# Minibinder swaps against an Oceanospirillaceae copper(I)-binding protein

Target, a copper(I)-binding protein from Oceanospirillaceae: MKRALATLTTLLLASSLQAADVDVVEPYARATAPGQMNSAAFMQLTNKGDATRLTGASSSAAEVVELHTHQHDQGVMRMRQVEAIDLPANETTTLAPGGLHIMLIGLPQPLAAGSSIELNLEFEDGDTRTLQVPVQMVMPGGMSHGNNSHNMQN

Starting design, a minibinder of 65 residues: GELPAKEAEMMFAAVLKEVEKNGMSEAEARKYFRKVFRKKNPKASEAFFEWSWNYFLDYYAEQNQ

Predicted complex (target, then binder):
């Protein structure tokens, strides 16, 4: 009896399913130096469906993954965890340095530039999205761009 | 963690300028940032240094994006 009722409810929710219509645009994670235990991931989330929320994330590359924001109140800089990130219908929400971001905590291995990590996003309705996220250096002048500009390799 | 915003912005801007002037790699920049950070915060924990370094990397990205 209870299982039949729950199944019917599940079917009704499934029939509204056409819409896990959030595109992930330009995801990347920040490369780490040896000994760094934390990093961050960034992306744009373009929601083409009904309003929803990003409620969590996970990755085998980190022990804990949290949603964070920068807070720059006059006089103090800080970061704080948020429980969810609103994704309004038909809008792009940006997770970028200095703002909202996905924090990767407790890295068992350094994140090497040029590698990638798997990142699983969790949405308010229980939907998930699995991403392959390239790892990039923040300072391209060091090894990718700036070294060549300074002729340090030549 | 948290930092006094004016002092932190002055430190980040000074480090950014030196990094760009000398074309530092990220490893070189982290080493330099640690030197500047420790001069101002000689007893800060390694965790606080790491937090500040990550905050600086976000600052750098904002200035160069």

The binder has three helices. Its N-terminal loop and helix 1 lie against the target stretch from H72 to R78, with A8, E9 and F12 gathered around target M77. Helix 2 reaches the target loops that carry Q36, V138 and M139. Helix 3 spans both regions and also meets target R30, H70, M79 and P97. Each chain has its own R30.

Every structure and every effect on binding described here is a computer prediction, not a measurement. Each mutant is built on the running best and compared with it.

## E26L

Binder E26, in helix 2, hydrogen-bonds to the backbone of target V138 and rests against M139. Swapping it for leucine has a positive predicted effect, and this mutant becomes the running best.

L26 gives up the hydrogen bond but nestles among target T32, A33, M137 and M139. Binder A27 now reaches target P34 and binder R30 reaches target A33, while binder A5 leaves target H72. This largely nonpolar patch between two loops probably suits leucine better than a carboxylate, which is costly to take out of water.

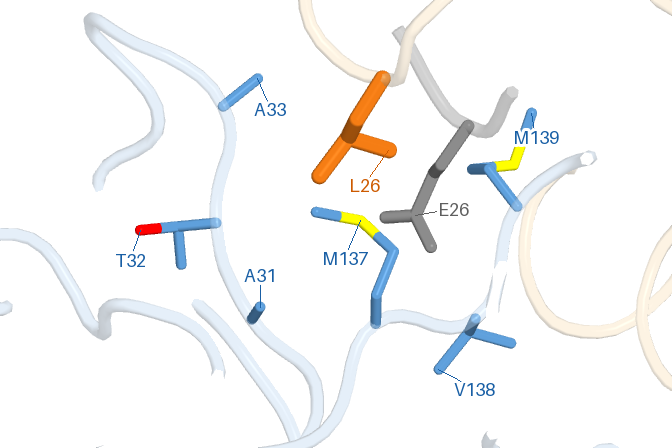
E26L beside target T32, A33, M137, V138 and M139, with the old side chain gray, the new one orange and target residues blue. Here and below, any dashes link polar atoms that lie close in one sampled model; the text follows the consensus of the predictions, so the two can differ.

## L3E

L3, in the binder's N-terminal loop, shares a backbone-to-backbone hydrogen bond with target M77. With glutamate here, the predicted effect is strongly negative.

The mutant cannot be placed reliably on the target. Glutamate can make the same backbone bond, so the contacts do not explain the loss. Leucine may help hold the loop in shape.

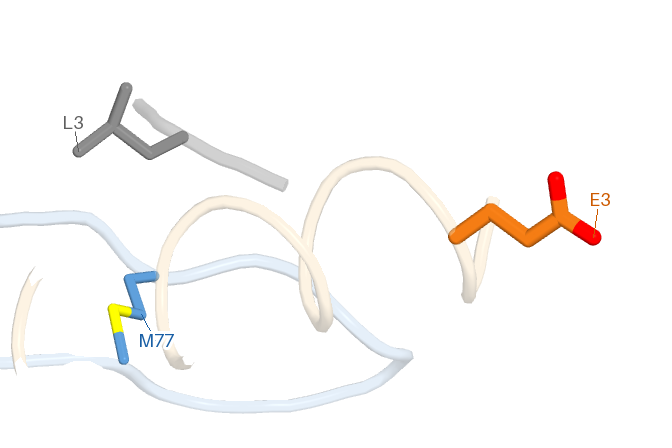
L3E overlaid on the earlier pose, with target M77.

## L26M/A61W

Binder L26 sits among target T32, A33, M137 and M139, and A61 in helix 3 touches target P97. Changing them to methionine and tryptophan gives a large negative predicted effect.

No dependable binding mode emerges. Tryptophan may be too bulky beside P97, or methionine may fit the loop patch less well, but the two swaps are not tested separately.

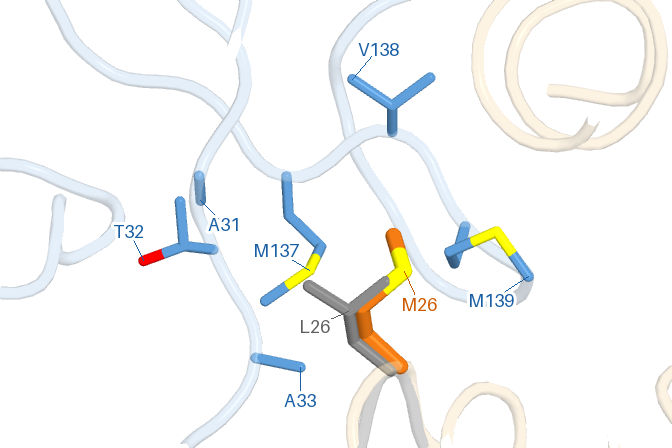
L26M overlaid on the earlier pose, with target T32, A33, M137 and M139.

## L3V

Valine replaces binder L3, the backbone partner of target M77. The predicted effect is negative by a wide margin.

The binder's position becomes uncertain, so a nonpolar side chain alone is apparently not enough. Valine is shorter and branches closer to the backbone, which could alter how the loop lies.

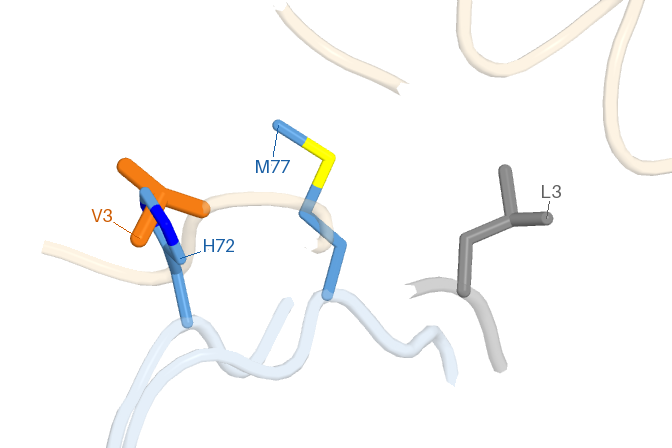
L3V overlaid on the earlier pose, with target H72 and M77.

## Y60K

Binder Y60, in helix 3, lies against target M139 and here becomes lysine. This swap has a strongly negative predicted effect.

The modelled complex is too uncertain to read for contacts. Aromatic rings pair well with methionine, and a flexible, charged lysine is probably a poor substitute for that flat surface.

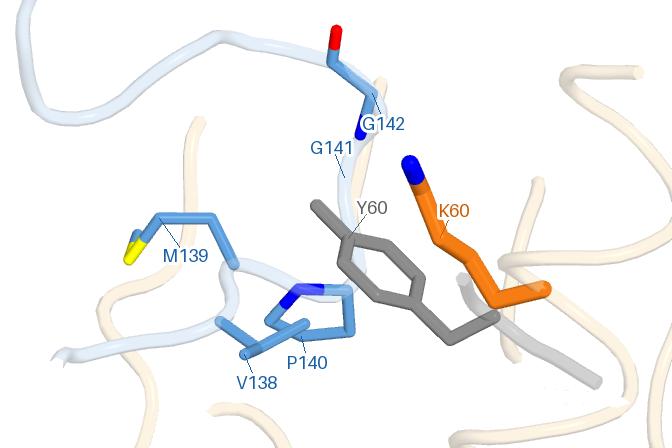
Y60K with target residues V138 through G142.

## R30K/L57Y

Lysine replaces binder R30, which touches target A33 and Q36 from helix 2. Tyrosine replaces binder L57, which leans on target R30 from helix 3. Together, their predicted effect is strongly negative.

The mutant finds no convincing placement. Tyrosine might crowd the target arginine, and lysine might cover the loop less well, though this pair alone cannot assign the blame.

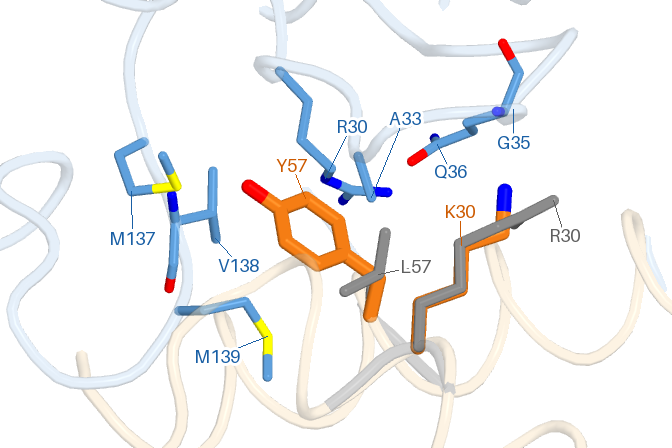
R30K/L57Y overlaid on the earlier pose, with target R30, A33, Q36 and V138.

## A5E/E9F

In helix 1, binder A5 touches target G75 and V76 and forms a backbone hydrogen bond with G75, while binder E9 touches target M77. They become glutamate and phenylalanine, and the predicted effect is large and negative.

There is no reliable docked arrangement. The close backbone approach at position 5 may leave little room for glutamate, although the new ring at position 9 could also be responsible.

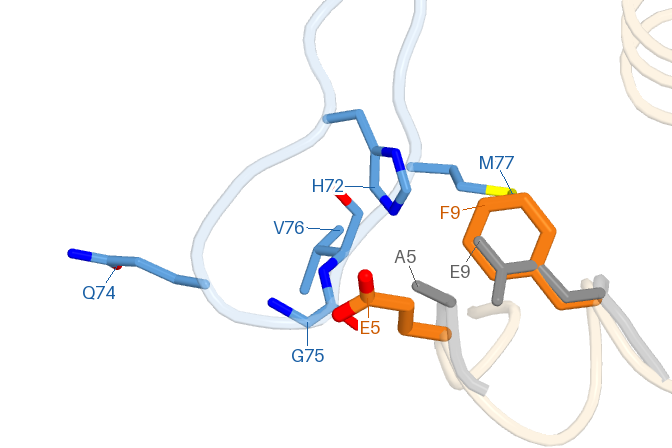
A5E/E9F overlaid on the earlier pose, with target H72, G75, V76 and M77.

## E2K

Binder E2, in the N-terminal loop, lies along target V76 and R78 and forms a salt bridge with the arginine. Reversing its charge with lysine has a sharply negative predicted effect.

The binder loses its well-defined position. A likely cause is that attraction to R78 turns into repulsion.

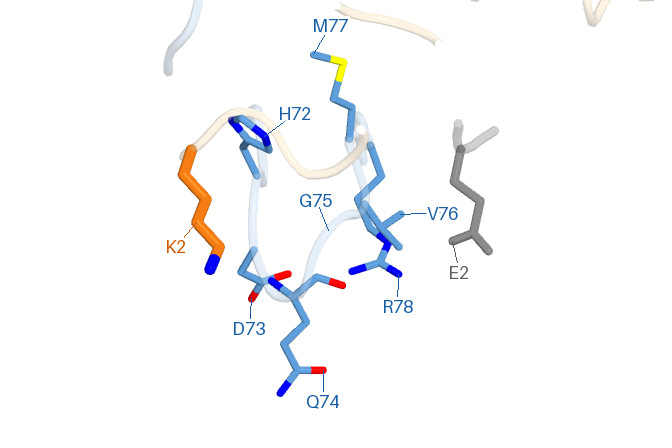
E2K overlaid on the earlier pose, with target residues H72 through R78.

## R30K

Binder R30, next to target A33 and Q36, becomes lysine with no accompanying swap. The predicted effect is strongly negative.

The placement is again unreliable, so this swap could account for the R30K/L57Y result by itself. Both residues are positively charged, which suggests that arginine contributes through its reach or its broad, flat end.

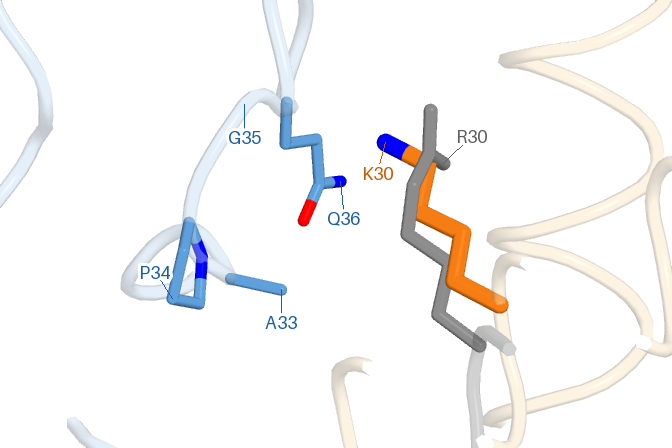
R30K with target A33, P34, G35 and Q36.

## D58L/Y60R

Binder D58, in helix 3, forms a salt bridge with target R30, hydrogen-bonds to H70 and touches P97. Binder Y60 touches target M139. With leucine at 58 and arginine at 60, the predicted effect is heavily negative.

No trustworthy complex results. Leucine can make neither of the aspartate's polar bonds, and arginine removes the ring beside M139, as Y60K does. Either loss might be enough.

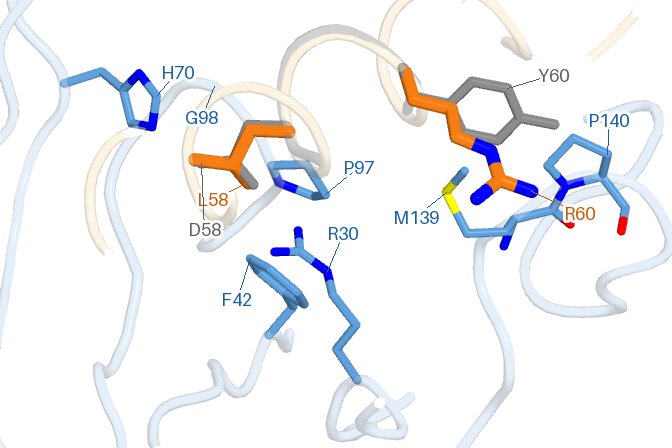
D58L/Y60R overlaid on the earlier pose, with target R30, H70, P97 and M139.

## A5G/R30M

Glycine replaces binder A5, which sits against target G75 and V76, and methionine replaces binder R30 beside target A33 and Q36. The predicted effect is negative.

G5 keeps the backbone hydrogen bond to G75 but loses alanine's packing, while M30 still touches A33 and Q36. Binder E50 gains contact with target Q36 and a hydrogen bond to the N38 backbone, and binder N54 bonds to target R30. The missing methyl group and glycine's weak preference for helices may outweigh these gains, though M30 could share the cost.

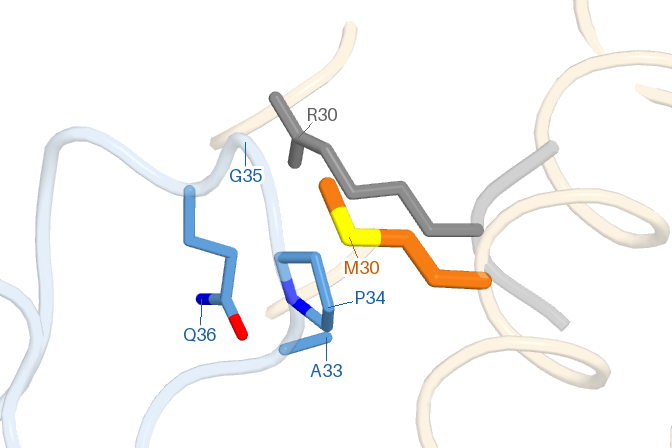
R30M with target A33, P34, G35 and Q36.

## F12I

Binder F12, one of the helix 1 residues around target M77, becomes isoleucine. A strongly negative predicted effect follows.

The mutant has no clear position on the target. Isoleucine is nonpolar too, but it probably lacks the reach and flat face needed to cover the methionine.

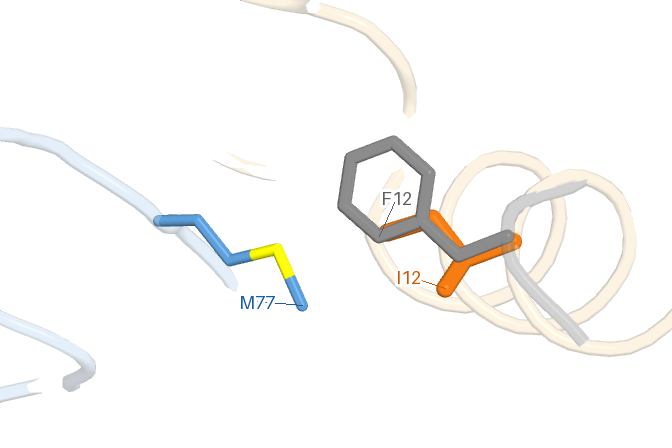
F12I overlaid on the earlier pose, with target M77.

## L57D/Y60K

Binder L57 touches target R30, and binder Y60 touches target M139. Swapping in aspartate and lysine makes the predicted effect strongly negative.

Aspartate could in principle pair with the target arginine, but no credible complex supports that idea. Y60K is already very costly alone, so this mutant shows only that L57D does not rescue it.

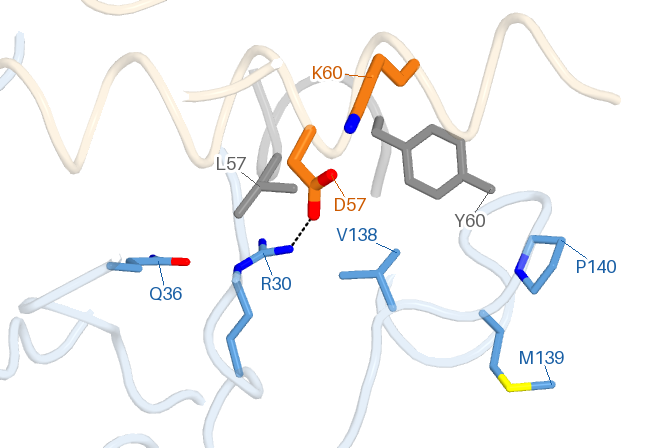
L57D/Y60K with target R30, Q36, V138, M139 and P140.

## L3G

Glycine removes the side chain of binder L3, whose backbone bonds to target M77. The predicted effect is far on the negative side.

As with glutamate and valine, the binding mode is unresolved. All three results suggest that leucine's side chain supports the loop in a way its target contacts do not reveal.

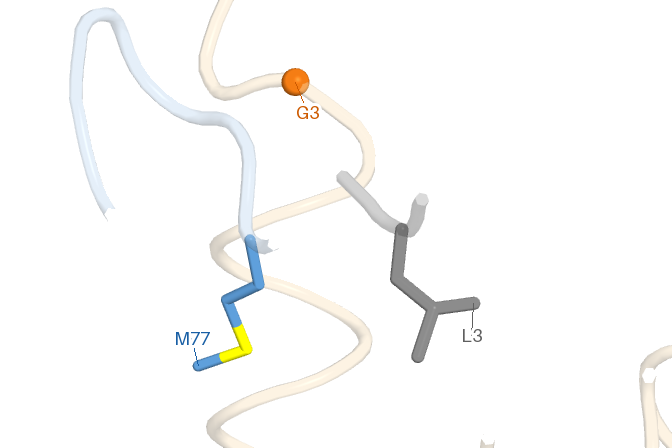
L3G overlaid on the earlier pose, with target M77.

## Y55M

Binder Y55, in helix 3, hydrogen-bonds to target H70 and lies across H70, M77, R78 and M79. With methionine in its place, the predicted effect is strongly positive. The running best is now E26L/Y55M.

M55 still touches H70, M77 and M79, without the hydrogen bond or the R78 contact. Binder A5 regains target H72, and binder D58 reaches target G98. A slimmer, flexible side chain probably fits better beside the two target methionines and lets neighbouring residues settle closer.

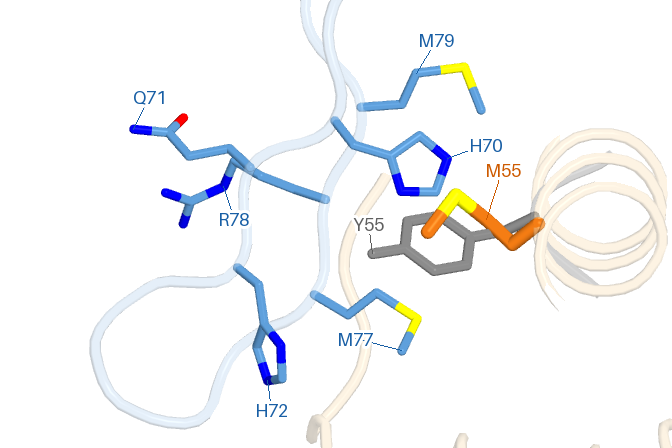
Y55M with target H70, H72, M77, R78 and M79.

## D58N

Asparagine replaces binder D58, which makes a salt bridge with target R30, hydrogen-bonds to H70 and touches P97 and G98. The predicted effect is large and negative.

The binder can no longer be placed with any certainty. Asparagine is nearly the same size as aspartate but neutral, so charge pairing with target R30 is probably what matters here.

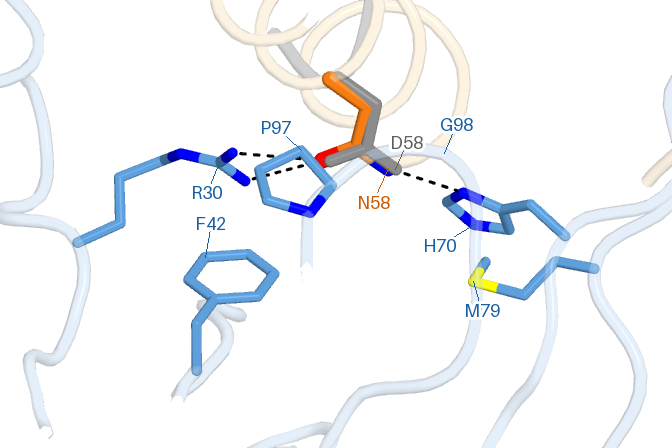
D58N with target R30, F42, H70, P97 and G98.

## E20Q

Binder E20, in helix 1, has no lasting contact with the target and here becomes glutamine. The predicted effect is essentially neutral, and the swap is not carried forward.

Q20 makes no consistent contact either, which probably explains why removing this charge matters so little.

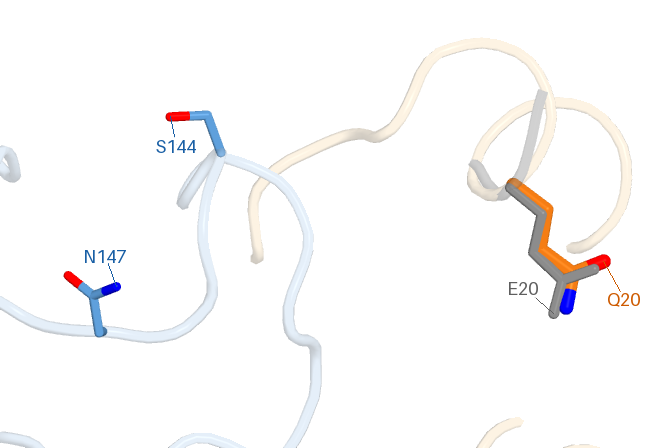
E20Q with target S144 and N147.

## R30Y/E62L

Tyrosine replaces binder R30, beside target A33 and Q36. Leucine replaces binder E62, which only grazes target P97 and G98 from helix 3. The pair has a positive predicted effect, and both swaps join the running best.

Y30 keeps the A33 and Q36 contacts and adds target G35, while L62 stays at the fringe. Binder E50 now touches target Q36 and hydrogen-bonds to the backbone of M37 and N38. A flat ring may lie well along this loop, which would fit lysine's poor showing. The contacts point toward Y30, but neither swap is tested alone.

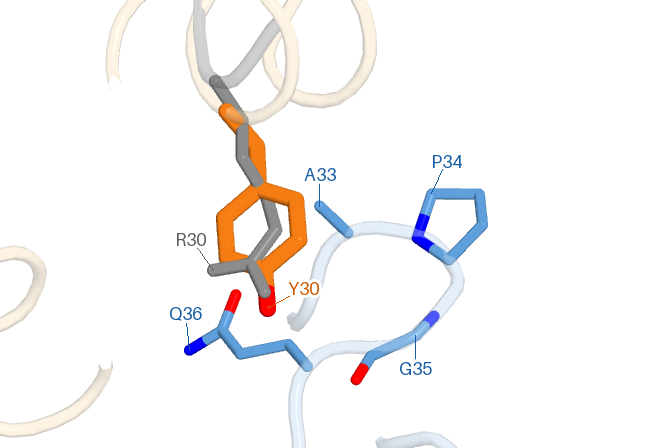
R30Y with target A33, P34, G35 and Q36.

## W51D/N54L

In helix 3, binder W51 covers target M77, R78 and M79, while binder N54 hydrogen-bonds to target R30 and touches M103. They become aspartate and leucine. The predicted effect is positive, and both swaps are kept.

D51 touches only M79. L54 loses the hydrogen bond but rests against target N38, S39 and M103. Binder M55 picks up target R78, while binder A5 and E9 lose their contacts with target H72 and M77, respectively. Better packing by leucine or relief from tryptophan's bulk could explain the gain, and the two cannot be told apart.

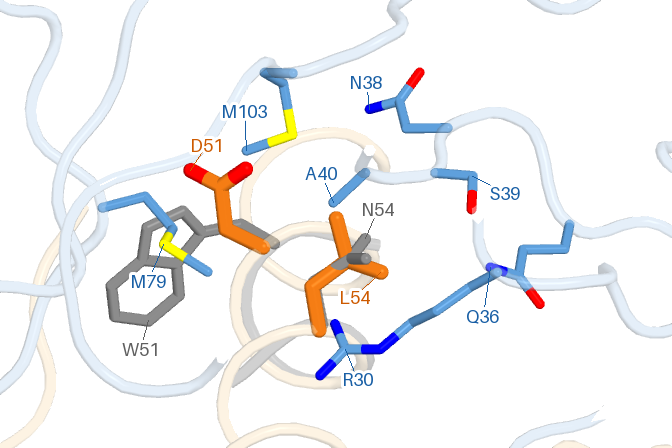
W51D/N54L with target R30, N38, S39, M79 and M103.

## E26L/R30Y/W51D/N54L/Y55M/E62L

The best design overall: GELPAKEAEMMFAAVLKEVEKNGMSLAEAYKYFRKVFRKKNPKASEAFFEDSWLMFLDYYALQNQ

Relative to the starting design, the combined predicted effect is strongly positive, and the interface is modelled with confidence.

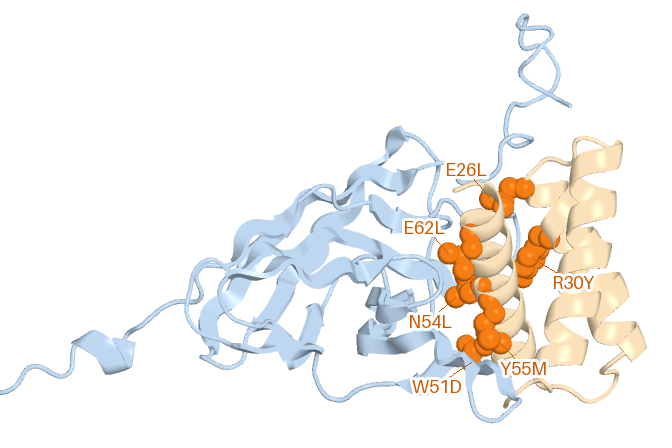
The whole final complex, with the target pale blue, the binder pale orange and side chains that differ from the start as orange spheres.

## What this target wants from a binder

The predictions favor well-fitted nonpolar side chains around the target's methionines. On the strand side, binder A8 and an aromatic F12 meet target M77, and a flexible M55 lies across target H70, M77, R78 and M79. On the loop side, binder L26 fills the patch formed by target T32, A33, M137 and M139, and the ring of Y60 covers target M139 and P140. At both 26 and 55, a nonpolar fit is preferred even at the cost of a hydrogen bond.

They also favor keeping particular polar contacts. The clearest is a negatively charged D58 facing target R30 and H70. In the final model, the backbones of binder L3 and A5 bond to target M77 and G75, binder E9 bonds to target H72, and binder Y30, E50 and W53 bond to the target stretch from G35 to N38. Y30 with L62, and D51 with L54, are supported only as pairs.

The swaps to avoid, as predicted, are lysine at binder positions 2, 30 or 60, asparagine at 58, isoleucine at 12, and glutamate, valine or glycine at 3. Alanine is the safer choice at 5 and 61, although that evidence comes from double mutants. Chemical similarity offers little protection at this interface: L3V, R30K and D58N all look mild, and each has a strongly negative predicted effect.